The target is a bacterial molybdenum cofactor carrier. Its binding site combines helices and neighboring loops, with exposed nonpolar side chains set among charged ones, most of them basic. The binder is an 82-residue minibinder that meets this surface with its strands and loops.

Target sequence: MNMMRMTSLTKIISGGQTGADRAGLDAAMDAGIEYGGWLPKGRKAEDGIVPTRYTKLQELSRGGYPKRTEQNVIDSDGTIIFTFGRLTGGSDLTRQLAEKHGRPWLHIDLTRKANPLTEIQNWLRINKVNVLNIAGSRESKSPGIHRAVYDTLKPVLDMMS

Starting binder: KLYDVDVDEDFEKNLKKKGKIFLYIVDITRKDGKPVTEEEINKAIKQAPGKFTFIPNFGDDIMVDVVADATAEQLKKFLKLL

The predicted pose of the binder on its target:
């Protein structure tokens, strides 16, 4: 039996926010993995309008950040939440929404020295995640998180593509 | 009636439920188009029975959200304060 069975992951979605959200989309694009996700009405993000280079994102007809987060949880098979430190604010709301809708979730605290690659791979396999929602801190709250999430996810996605 | 309050399509289903409704998202805008402040929403939150949490919309705050963990009756009371 080959214990290195590939996961079923075929798509990354996110809410298009700075930080973790865009890092997930960028990693998917660079790895050749399909991407998508729901945006708040108006393509809102903390830095203004979500860049048009993310062509496969869909805008809600109405609703803001929490409703778009809820829709991305619903539209996924599981959610990974990246932070520097504990879940707080919007990242903890994401966990609560995942639990509300019976979706598996994984919190990755990027300040830890543990190697998250194996943990993420095992979690994706065990939960049979086909569509993965990426969530976590925005860049203004956690400076550097975009790069840290990209550097974490890209190797994982490269092993799957 | 200073605010427009937008609730999701599950609102009527949630009003029929007995007990608490968890993580119900309410979108709030001002009718005059000005930003919604946390202070003005917190006044309603403090008056209403039930748990209501203000979520800022980072940036202009033209629309803000409140997440409710409340009974249908408590949710109605909160909405009447807006």
């Amino acid at each position: 039996m080959n214990m290195m069975r590939m996961t079923s992951l075929t798509k990354i979605i996110s809410g298009g926010q700075t930080g973790a959200d865009r890092a997930g989309l960028d990693a998917a694009m660079d790895a050749g993995i399909e991407y998508g996700g729901w945006l708040p009405k108006g393509r809102k993000a903390e830095d203004g309008i979500v860049p048009t280079r993310y062509t496969k994102l869909q805008e809600l007809s109405r609703g803001g950040y929490p409703k778009r987060t809820e829709q991305n949880v619903i539209d996924s098979d599981g959610t990974i939440i990246f932070t520097f430190g504990r879940l707080t604010g919007g990242s903890d709301l994401t966990r609560q929404l995942a639990e509300k809708h019976g979706r598996p979730w994984l919190h990755i605290d990027l300040t830890r020295k543990a190697n998250p690659l194996t943990e993420i791979q095992n979690w994706l396999r065990i939960n049979k995640v086909n569509v993965l929602n990426i969530a976590g801190s925005r860049e203004s709250k956690s400076p550097g998180i975009h790069r840290a999430v990209y550097d974490t996810l890209k190797p994982v996605l490269d092993m799957m593509s | 009636k200073l605010y427009d309050v937008d609730v999701d399509e599950d609102f009527e289903k949630n009003l029929k439920k007995k007990g608490k409704i968890f993580l119900y998202i309410v979108d709030i805008t001002r009718k005059d188009g000005k930003p919604v402040t946390e202070e003005e929403i917190n006044k309603a939150i403090k008056q209403a029975p039930g748990k209501f949490t203000f979520i800022p919309n980072f940036g202009d705050d033209i629309m803000v959200d409140v997440v409710a963990d409340a009974t249908a009756e408590q949710l109605k009371k909160f909405l009447k304060l807006l």

The target's helices contribute Y65, P66, K67, E70, L93, Q96, L97 and K100, and its loops add Q17, K44, A45, E46, R62, G63, G64 and R138. Every structure and binding effect described here is computed, not measured. Each design makes one change to the incumbent, the best binder so far.

## Design 1: D8S

D8S may render the binder more potent than the starting design, according to the prediction. In this binder loop, aspartate only grazes target R62, and serine only grazes target K100. The gain may arise nearby: binder D10 forms a salt bridge with target K100, and binder D6 switches its bridge from target R62 to K67. D8S is carried forward.

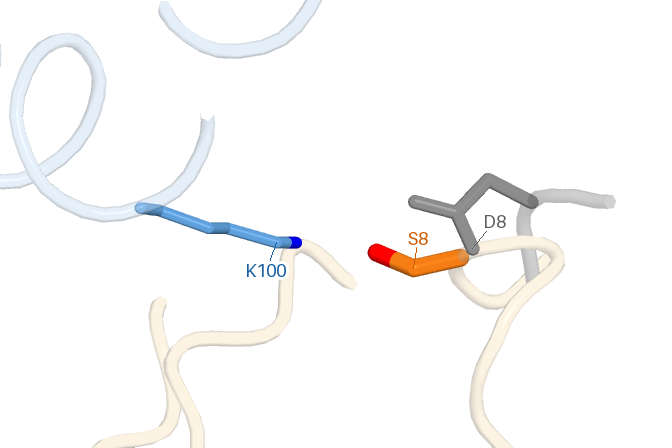
D8S near target K100, with the old binder laid onto the new pose, the old side chain gray, the new one orange and target residues blue. Here and below, any dashes link polar atoms that lie close in one sampled model; the text goes by what most predictions agree on, which may be fewer bonds.

## Design 2: L23I

The L23I variant is predicted to bind about as strongly as the incumbent, which stays. On binder strand 2, leucine rests against target L93, L97 and Q96. Isoleucine keeps only the Q96 contact and the backbone hydrogen bond to target K100, which suggests some latitude in how an aliphatic side chain packs here.

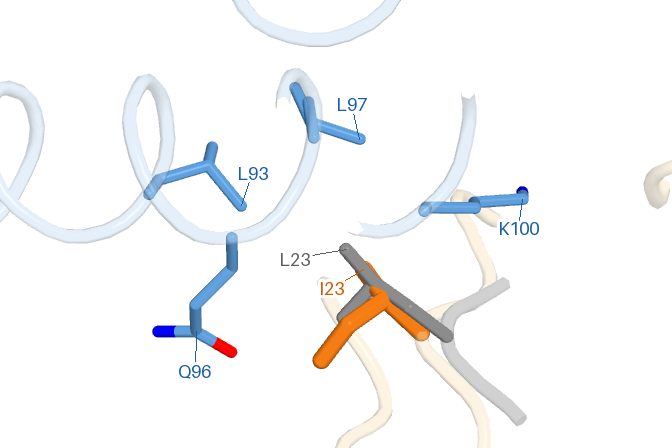
L23I with target L93, Q96, L97 and K100.

## Design 3: I25R

Carrying I25R, the binder is greatly impaired in predicted binding, and the change is dropped. The strand 2 isoleucine lies across target P66, K67 and E70, whereas the variant cannot be placed reliably. A positive charge beside target K67 may be costly, even with E70 nearby.

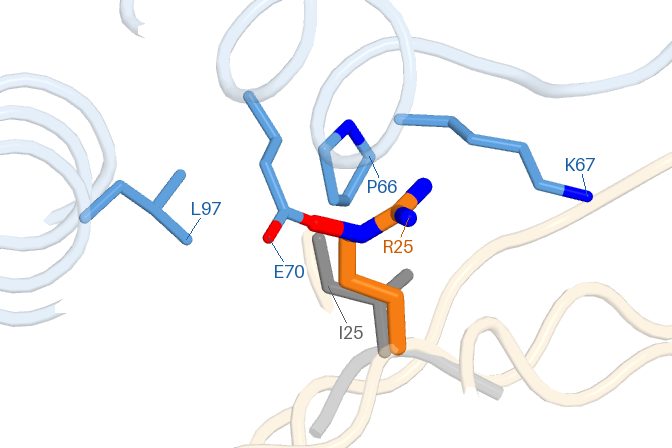
I25R with target P66, K67, E70 and L97.

## Design 4: P56V

According to the prediction, P56V makes the binder far worse at holding the target. This loop proline merely brushes target Y65, and the variant yields no trustworthy complex, so contacts do not explain the loss. Proline, which is retained, may hold the loop in shape by restricting its backbone.

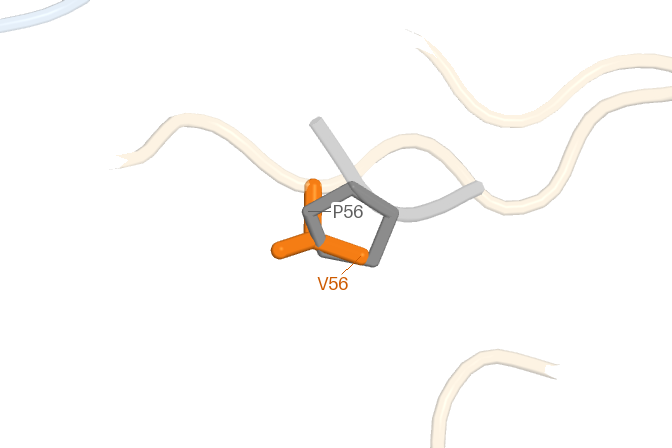
P56V, with no target residue near enough to draw.

## Design 5: V67D

When V67D is modeled, the complex is severely destabilized. Valine on binder strand 4 touches target P66 and L93; with aspartate, no dependable arrangement emerges. A carboxylate pressed against these nonpolar residues would probably shed water without gaining a partner. Valine stays.

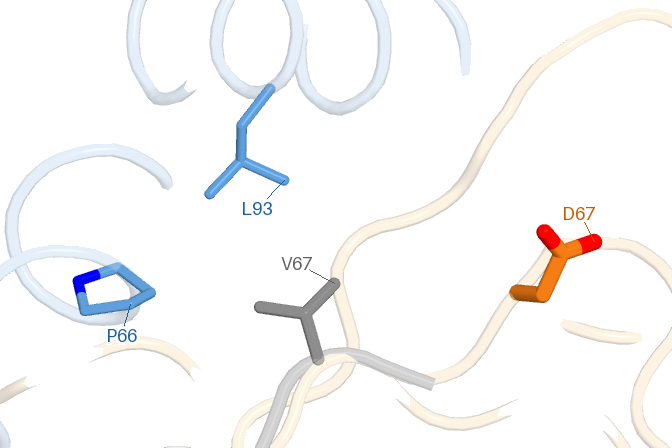
V67D laid onto the earlier design's pose, with target P66 and L93.

## Design 6: N57Q

N57Q is computed to be roughly affinity-neutral and is not kept. The binder's loop asparagine leans on target K44, while glutamine instead makes a backbone hydrogen bond with target Y65. Binder E9 also replaces D10 as the salt-bridge partner of target K100. These exchanges appear to balance.

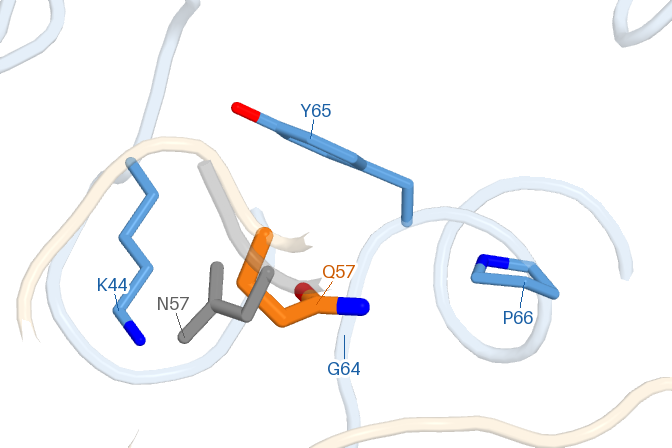
N57Q with target K44, G64, Y65 and P66.

## Design 7: I25W

I25W is expected to leave the binder about as potent as the incumbent. Tryptophan still covers target P66 and K67 and forms a hydrogen bond to E70, while binder D27 trades its K67 salt bridge for contacts with target G63 and G64. Bulk alone thus seems unlikely to explain the arginine result. Isoleucine remains.

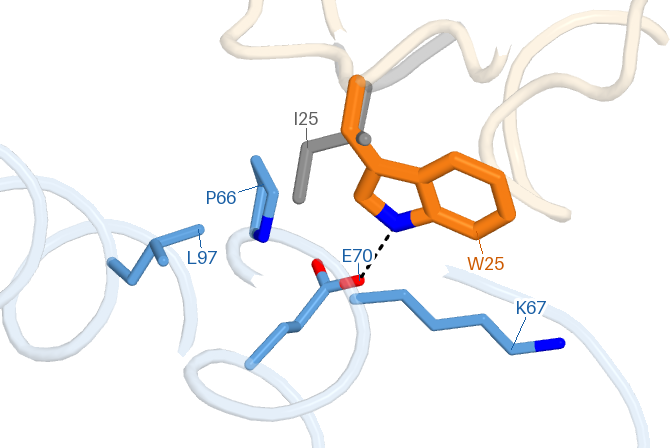
I25W with target P66, K67, E70 and L97.

## Design 8: D65S

The D65S variant is predicted to bind more strongly than the incumbent. Both side chains sit on binder strand 4 against target P66, but small, neutral serine is plausibly cheaper to bury beside that nonpolar ring. Binder D6 also gains a salt bridge to target R62 and a backbone hydrogen bond to K67, and binder F58 reaches target E46. The new incumbent is D8S+D65S.

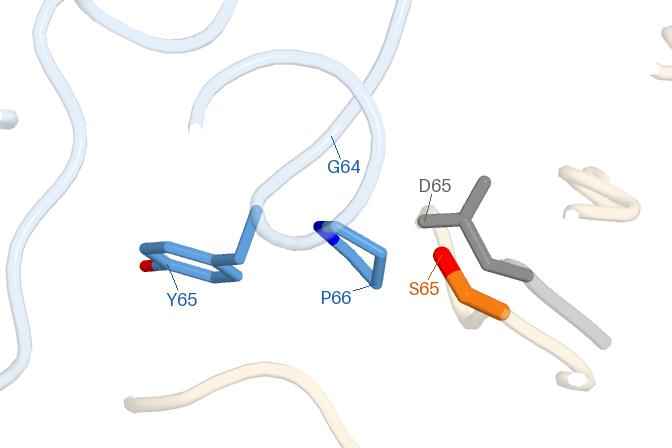
D65S with target G64, Y65 and P66.

## Design 9: L23Y

Carrying L23Y, the binder is sharply impaired in modeled binding. Tyrosine preserves leucine's contacts with target Q96, L97 and K100, adding packing against L93 and a hydrogen bond to Q96. Binder D10 loses its bridge to target K100, but the contacts hardly explain so large a drop. The rigid ring may fit this helix poorly, and leucine stays.

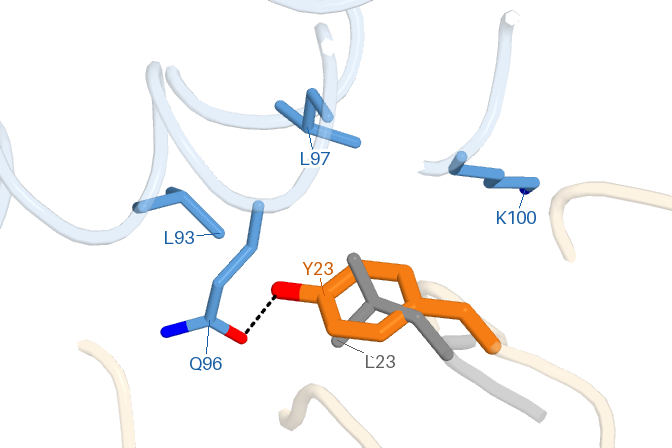
L23Y with target L93, Q96, L97 and K100.

## Design 10: S8W

According to the prediction, S8W makes the binder no better or worse at holding the target. Where serine skims target K100, tryptophan lies against target R62 and K67, but binder D6 loses contacts with those same residues. Since both replacements fare alike, removing aspartate may be what matters at binder position 8. Serine is retained.

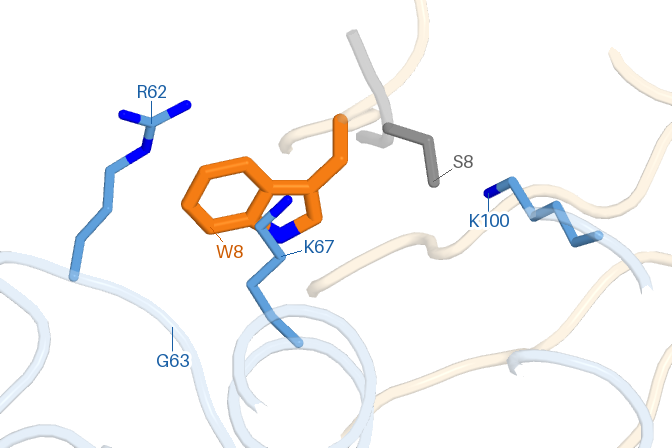
S8W with target R62, G63, K67 and K100.

## Design 11: D6S

When D6S is modeled, the stability of the complex is essentially unaffected. On binder strand 1, serine still touches target R62 but gives up aspartate's salt bridges to R62 and K67. Binder D27 also loses K67. A new bridge from binder D60 to target K44 may compensate. The incumbent stands.

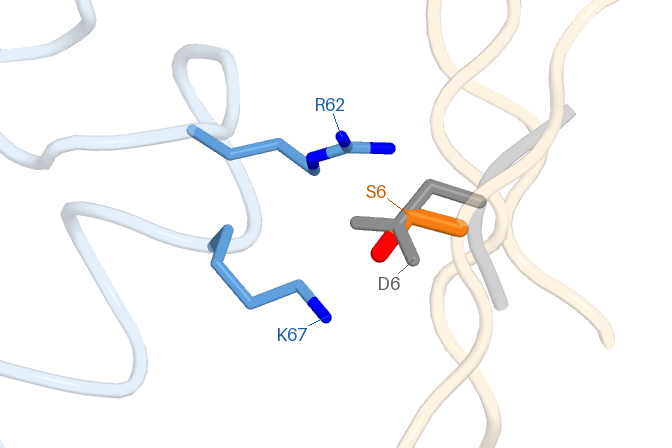
D6S with target R62 and K67.

## Design 12: D6F

D6F is an approximately affinity-neutral change in the prediction and is set aside. Phenylalanine, like serine, keeps only the packing against target R62, and the same salt bridges come and go. Binder position 6 seems to demand neither a particular size nor a charge.

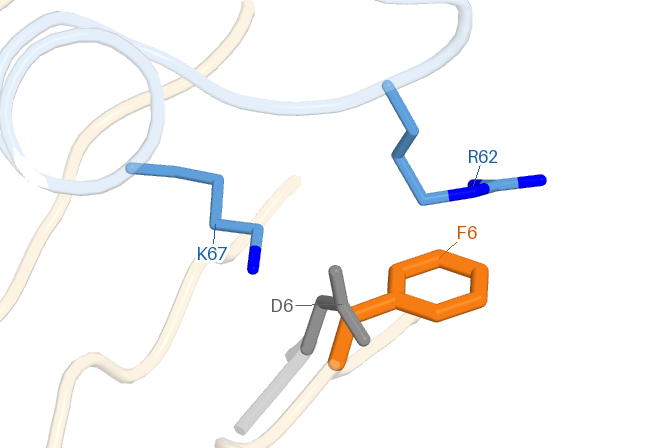
D6F with target R62 and K67.

## Design 13: V67M

V67M is expected to render the binder less potent than the incumbent. Valine contacts target L93, and methionine extends to Q96 as well. The extra reach may not repay the cost of ordering a flexible chain and losing a β-branched residue suited to a strand. Valine remains.

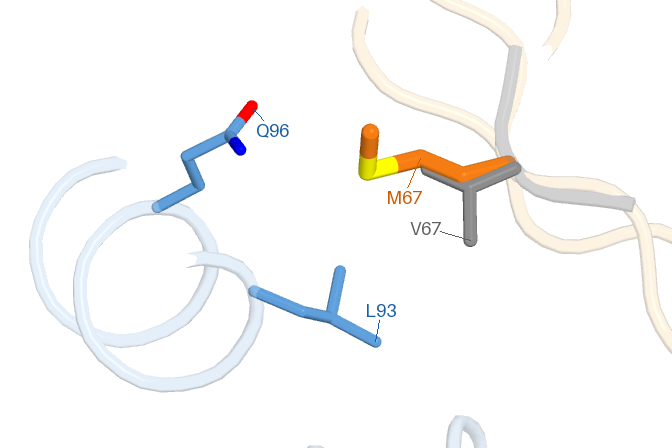
V67M with target L93 and Q96.

## Design 14: D61L

The D61L variant is computed to bind about as strongly as the incumbent and is not adopted. The binder's loop aspartate rests on target K44, whereas leucine finds no lasting partner. Binder N57 gains contacts with target G64 and Y65, so the loop may absorb the loss by rearranging.

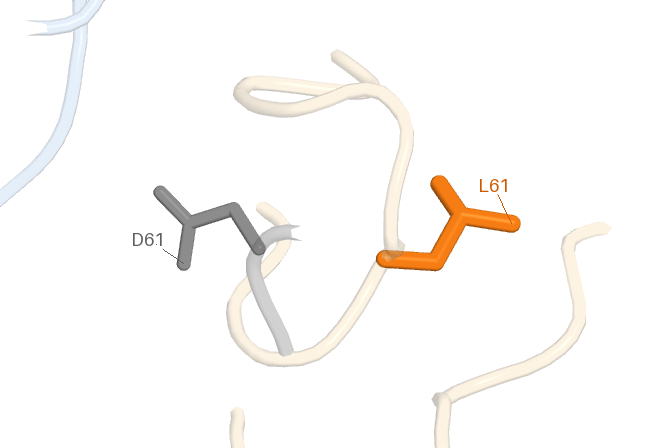
D61L, with the old binder laid onto the new pose and no target residue near enough to draw.

## Design 15: V67I

Carrying V67I, the binder is nearly unchanged in predicted binding. Isoleucine keeps valine's contact with target L93 and adds P66. Unlike aspartate or methionine, it is both nonpolar and β-branched, which may be the combination this position requires. The incumbent holds.

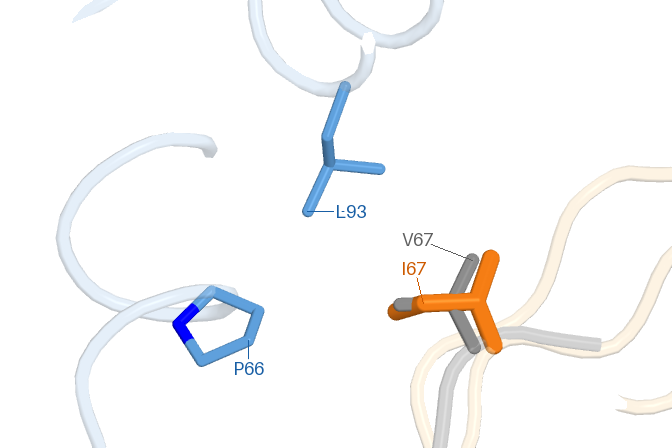
V67I with target P66 and L93.

## Design 16: V7F

According to the prediction, V7F makes the binder worse at holding the target, and it is discarded. Either side chain on binder strand 1 scarcely reaches target K67, so the effect is probably indirect. Binder D6 loses its backbone hydrogen bond to K67 and binder D10 its bridge to target K100, as though the larger ring displaces this segment.

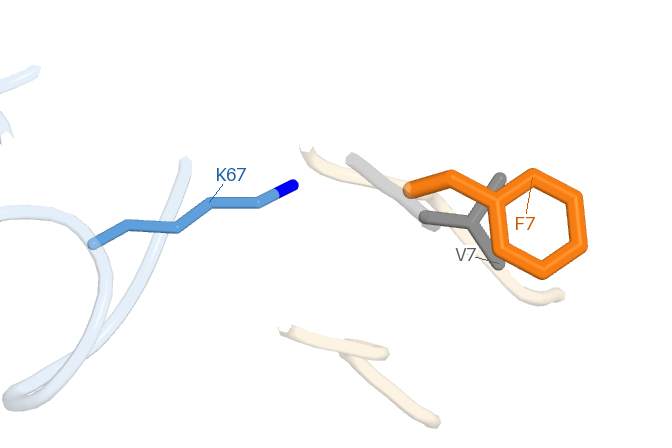
V7F with target K67.

## Design 17: F58N

When F58N is modeled, the complex is about as stable as the incumbent's. The binder's loop phenylalanine spans target E46, Y65 and R138, while asparagine retains only E46. New contacts from binder N57 and D60 to target K44 may offset the missing ring. The change is not kept.

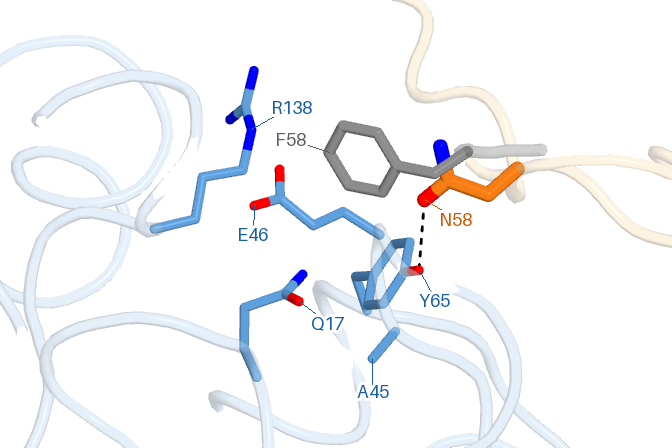
F58N with target Q17, A45, E46, Y65 and R138.

## What the target favors

The best design overall is D8S+D65S, which has a confidently modeled interface and is predicted to bind far better than the start.

Final binder: KLYDVDVSEDFEKNLKKKGKIFLYIVDITRKDGKPVTEEEINKAIKQAPGKFTFIPNFGDDIMVSVVADATAEQLKKFLKLL

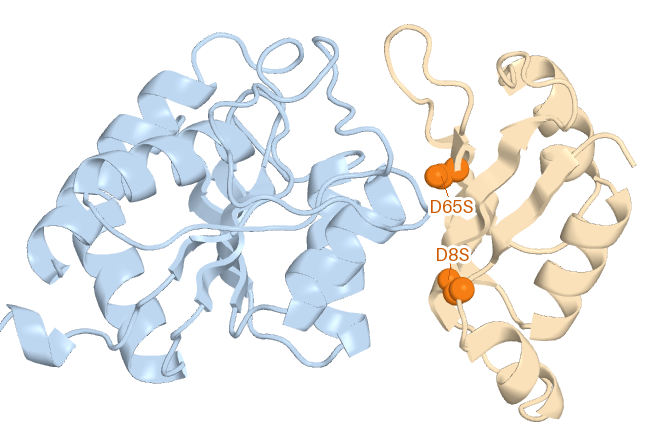
The final complex, with the target pale blue, the binder pale orange and the side chains changed by D8S+D65S as orange spheres.

The predictions favor an uncharged center on the binder's strands. Binder position 23 suits an aliphatic residue against the target helix bearing Q96 and L97. Position 25 suits a hydrophobic residue, even a large one, over target P66 and K67. Position 65 prefers serine to aspartate beside target P66, and position 67 prefers valine or isoleucine against target L93.

Around this center, binder acids pair with target R62, K67 and K100, but individual salt bridges appear exchangeable, and binder positions 6, 57, 58 and 61 tolerate the changes tried. The predictions also favor keeping binder P56 and V7, despite their slight contact, and having a neutral residue at position 8. They argue against charge at binder positions 25, 65 and 67, tyrosine at 23 and methionine at 67, even where the new side chain touches more of the target.